# Reshaping a nanobody interface with SarZ

The target was the HTH-type transcriptional regulator SarZ from Treponema bryantii, possibly a single domain of it: MIFKSSNLTNFGIIYREYVQFINELLKESQLTFADSIFLCNIAVNSGCSQEDISLNLHIDRAAVARSIRKMEECGFVLVSRDKNDSRKKILELSDNGKKLYGMVNSANEERLSALLKGCSQKNAEIFFSVLETCAKNSVDAVL

The starting binder was this nanobody: EVQLVESGGGVVQPGGSLRLSCVASRIVFRIIIVAWYRQTPGNQRDWLATIDTKGIELYADSVKGRFTVSRDNAKNTVYLQMNSLRPEDTALYYCRDIPKGYWGQGTLVTVSS

The site was largely helical, with the target's hydrophobic Phe21, Leu25 and Met103 lying among its charged Glu24, Glu28, Lys99, Glu109 and Glu110. All structures and outcomes were computed, and none was checked by experiment.

Numbering is sequential along each chain, with no antibody scheme. Every substitution was made in the nanobody, on the best design so far, called the template.

## Nonpolar contacts across the loops

The first mutant combined I56L and P99Q. In CDR2, Ile56 had packed against the target's Lys99, Gly102 and Met103, while Pro99 in CDR3 lay on target Phe21. The pair likely disfavored complex formation. No reliable complex emerged, and either the altered branching or the polar glutamine could have been responsible.

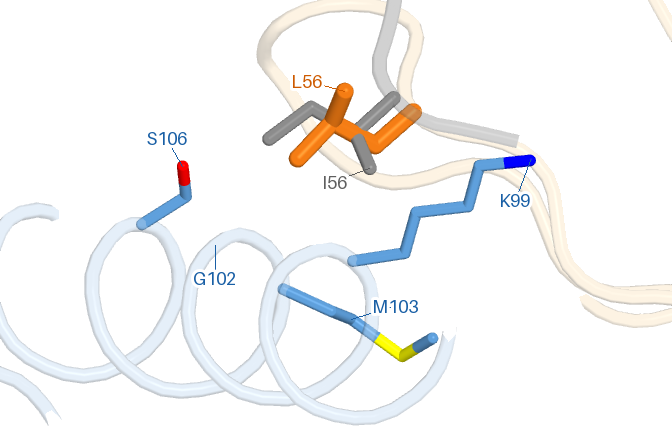
I56L beside target Lys99, Gly102, Met103 and Ser106, with the old side chain gray, the new one orange and target residues blue. Each close-up shows one of several predicted models, with close polar atoms joined by dashes; the description keeps to bonds found in a majority of the models.

I32P replaced a CDR1 isoleucine that rested on target Glu110. Carrying it, the binder was predicted to bind worse than the template. Its placement became uncertain, perhaps because proline restricts the backbone and removes an amide hydrogen.

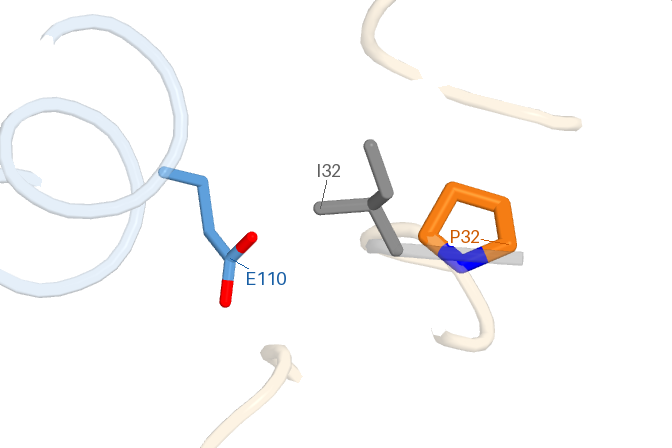
I32P overlaid on the template's pose, near target Glu110.

R30N, I51M and L58F came together. Arg30 in CDR1 had formed a salt bridge with target Glu110, while in CDR2 Ile51 grazed target Met103 and Leu58 packed against it. The binder's modelled hold loosened, and no dependable pose remained. Asparagine cannot supply arginine's charge, though the two other changes may also have mattered.

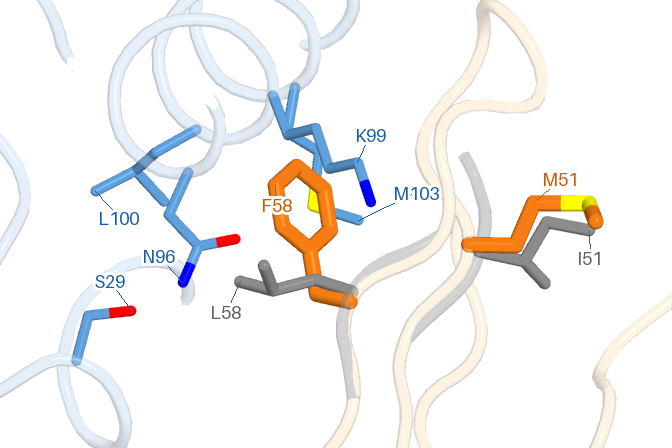
L58F and I51M overlaid on the template's pose, near target Asn96, Lys99, Leu100 and Met103.

## Around the target's Met103 and Glu110

T50V altered a CDR2 threonine lying against target Met103. It likely hindered complex formation, and the model could not settle on a pose. Valine is nearly threonine's shape, so the hydroxyl may have mattered, although the contacts did not show how.

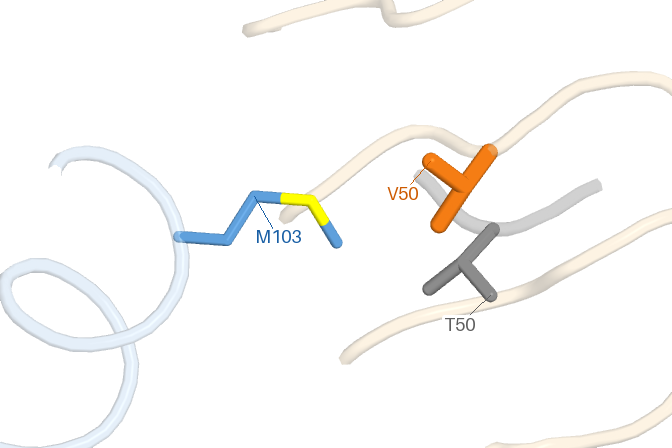
T50V beside target Met103.

The next mutant paired I33M with E57D. Ile33 in CDR1 had contacted the target's Leu25 and Ala107, and Glu57 in CDR2 only brushed its Lys99 and Met103. This binder was predicted to bind better, and it became the template.

Met33 kept target Leu25 and exchanged Ala107 for Met103. Asp57 formed a salt bridge and a backbone hydrogen bond with target Lys99. Flexible methionine may have fitted the hydrophobic patch better, and the shorter acid may have placed its charge better, but neither was tested alone.

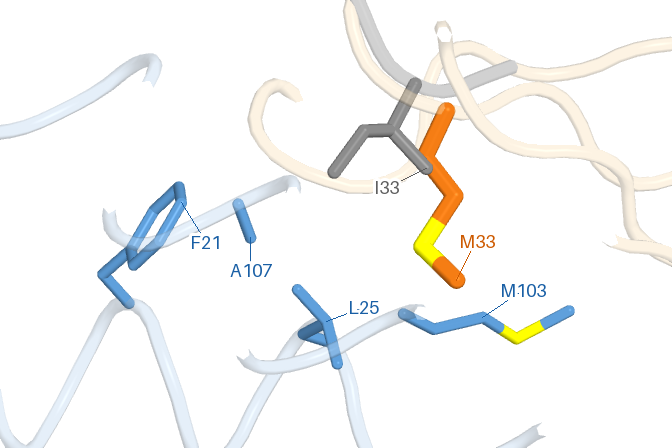
I33M among target Phe21, Leu25, Met103 and Ala107.

D52I replaced a CDR2 aspartate that hydrogen-bonded to target Ser106 and packed on Met103. The predicted hold loosened sharply, leaving no trustworthy pose. Isoleucine's side chain cannot accept a hydrogen bond, which probably contributed.

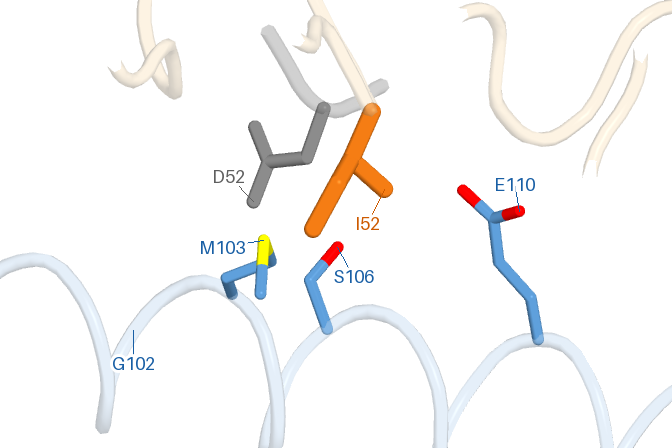
D52I near target Gly102, Met103, Ser106 and Glu110.

R30K and T50L changed the arginine paired with target Glu110 and the threonine on target Met103. Together they likely disfavored complex formation strongly. No convincing arrangement was found. Lysine retains the charge but has different geometry, while leucine, like valine earlier, lacks threonine's hydroxyl. Either could have been at fault.

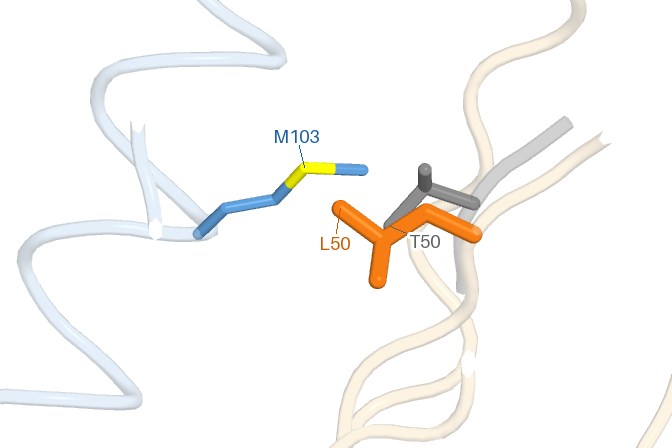
T50L beside target Met103.

D52G removed the side chain bonded to target Ser106. Carrying it, the binder was expected to bind far worse than the template, and its position was unresolved. Glycine adds no bulk, so crowding alone seemed a poor explanation for the losses here.

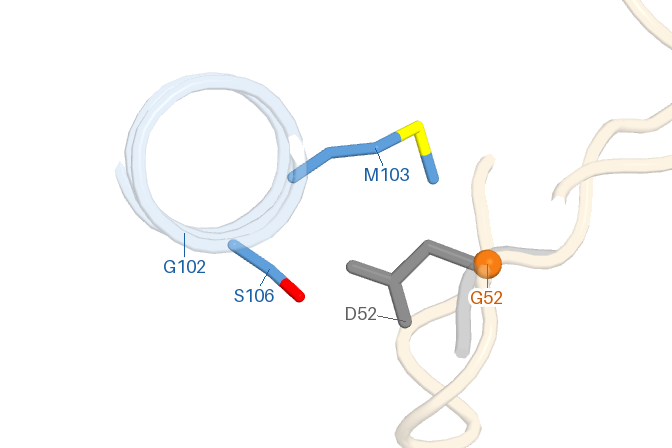
D52G near target Gly102, Met103 and Ser106.

R30Y, M33Y and L58H altered the bridge to target Glu110, the methionine on target Leu25 and Met103, and the leucine now touching target Asn96 as well as Met103. The computed hold weakened greatly, with no credible pose. Lost charge or ill-fitting rings were plausible causes, but could not be separated.

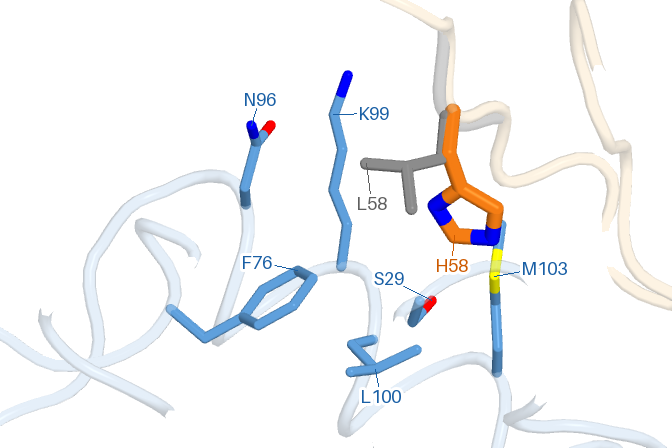
L58H overlaid on the template's pose, near target Phe76, Asn96, Lys99 and Met103.

I32L changed an isoleucine that by now only skimmed target Glu110. It likely left complex formation about the same, and was not kept. Leucine made equally faint contact, suggesting that branching mattered little here.

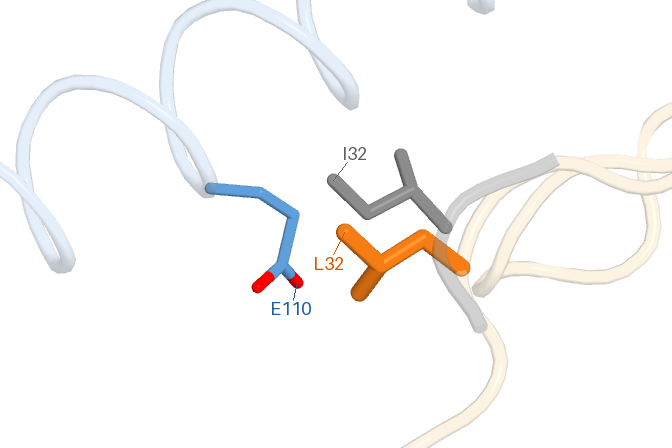
I32L beside target Glu110.

## CDR2 and the target's Asn96 to Met103

I56T replaced the isoleucine spanning the target's Lys99, Gly102 and Met103. Carrying it, the binder was predicted to bind worse than the template. Thr56 lost Gly102, although the binder's Ile32 gained packing on target Glu110. Glycine leaves a hollow on a helix, which the smaller, more polar threonine probably filled less well.

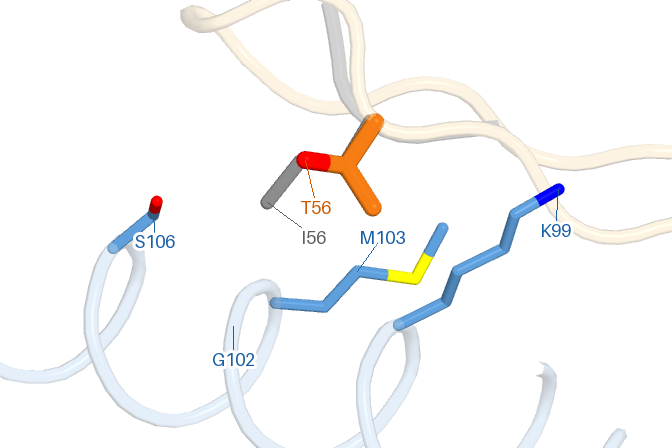
I56T beside target Lys99, Gly102, Met103 and Ser106.

L58N changed the leucine resting on target Asn96 and Met103. The modelled hold loosened severely, and the complex could not be placed reliably. Asparagine has similar branching but is polar, so this position probably needed aliphatic packing.

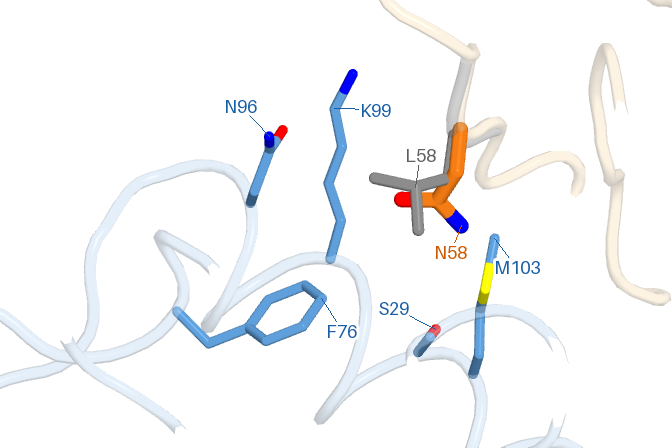
L58N overlaid on the template's pose, near target Phe76, Asn96, Lys99 and Met103.

## The loops near the target's Phe21 and acidic residues

I31L, I32L and P99L were combined. Ile31 in CDR1 had no lasting target contact, Ile32 grazed target Glu110, and Pro99 lay on target Phe21. The trio likely favored complex formation strongly, and this mutant became the template.

Leu99 kept target Phe21 and also reached Ala107 and Glu110, while Leu31 stayed clear and Leu32 remained marginal. Since I32L alone had been neutral, leucine's longer reach at position 99 was the most plausible explanation, though P99L was never isolated.

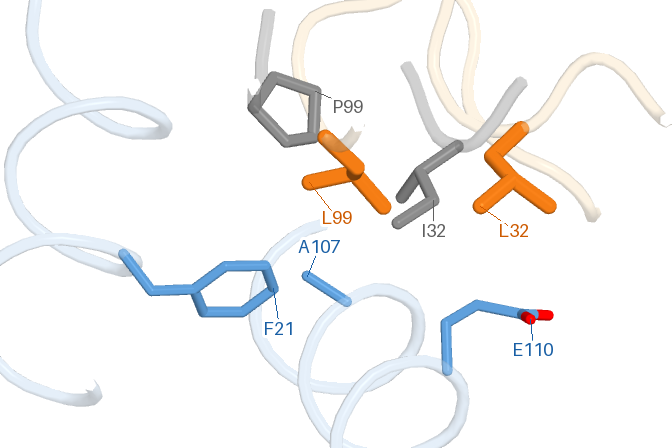
P99L and I32L near target Phe21, Ala107 and Glu110.

D52A replaced the aspartate that packed on target Met103 and Ser106 and hydrogen-bonded to the serine. This binder was predicted to bind far worse than the template, and adopted no well-defined pose. Isoleucine, glycine and alanine differ in size but all lack the carboxylate, pointing to its polar interactions as the requirement.

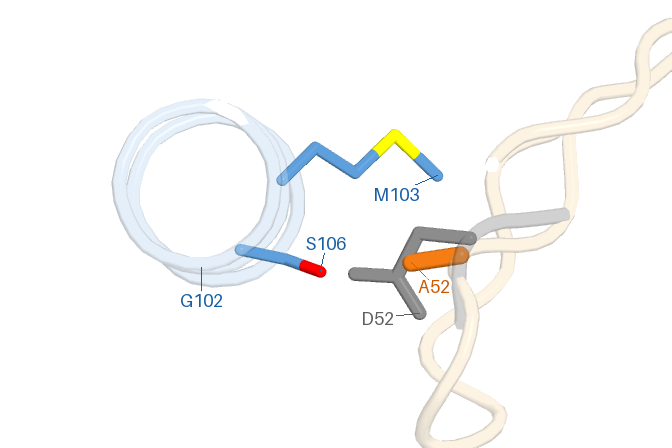
D52A near target Gly102, Met103 and Ser106.

D57T and R96G changed the aspartate paired with target Lys99 and the CDR3 arginine paired with target Glu24. The predicted hold slackened drastically, and the binding geometry became uncertain. Neither replacement can form a salt bridge, but their separate costs were unknown.

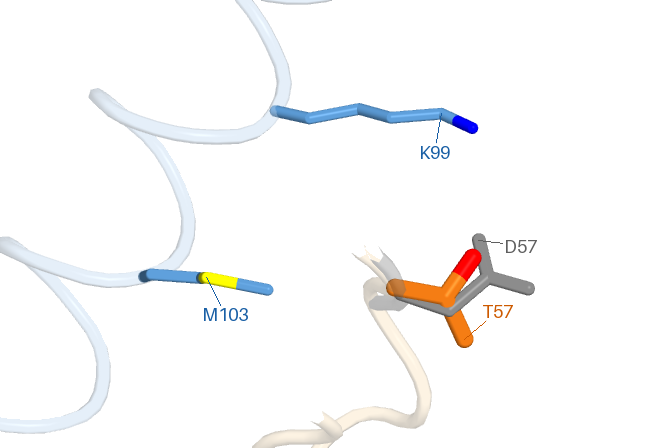
D57T overlaid on the template's pose, near target Lys99 and Met103.

V28G removed a CDR1 side chain that had no persistent contact with the target. It likely favored complex formation, and was kept. Gly28 made no steady contact either, but the binder's Leu32 now packed on target Glu110. Glycine may have let the loop settle differently, though the contacts did not establish this.

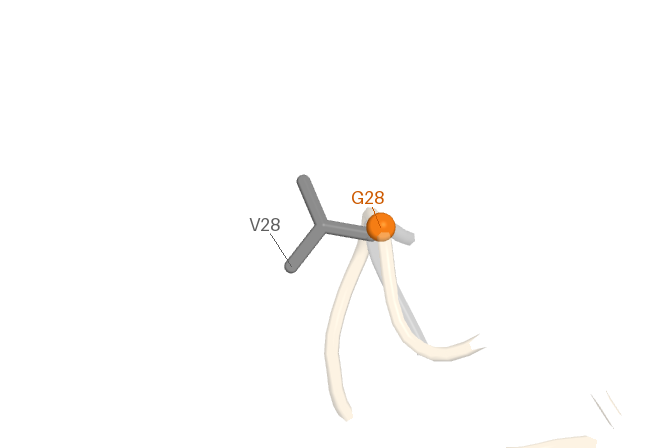
V28G, with no target residue close enough to be drawn.

## The interface as a whole

The best design carried V28G, I31L, I32L, I33M, E57D and P99L. It had a confidently modelled interface and was predicted to bind far better than the starting nanobody.

Its sequence was: EVQLVESGGGVVQPGGSLRLSCVASRIGFRLLMVAWYRQTPGNQRDWLATIDTKGIDLYADSVKGRFTVSRDNAKNTVYLQMNSLRPEDTALYYCRDILKGYWGQGTLVTVSS

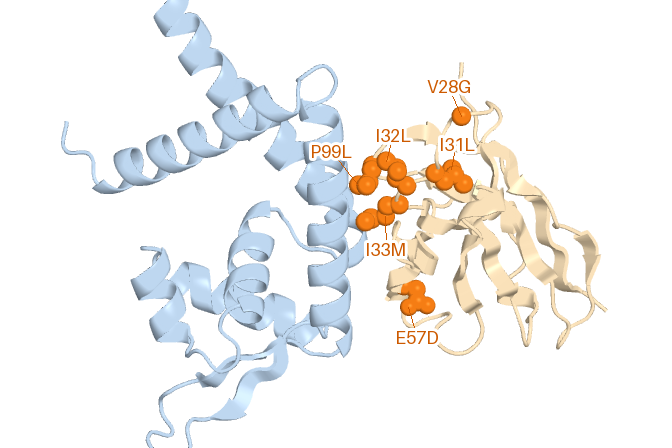
The final complex, with the target pale blue, the binder pale orange and side chains differing from the start as orange spheres.

The predictions favored a hydrophobic center. The binder's Met33, Thr50, Ile56 and Leu58 gathered around target Met103, while its Leu99 spanned target Phe21, Ala107 and Glu110. In CDR1, they favored Gly28 and accepted isoleucine or leucine at position 32.

Around that center, the favored design matched the target's charges: binder Arg30 with Glu110, Lys54 with Glu109, Arg96 with Glu24, and Asp57 with Lys99. None of these bridges was removed in isolation, so the clearest polar requirement was Asp52 facing target Ser106. The framework's Tyr37 and Trp47 met target Glu28 but were never varied.

The predictions argued against removing the carboxylate at binder position 52, replacing Thr50 with a purely aliphatic residue, putting small polar side chains at 56 or 58, or placing proline at 32.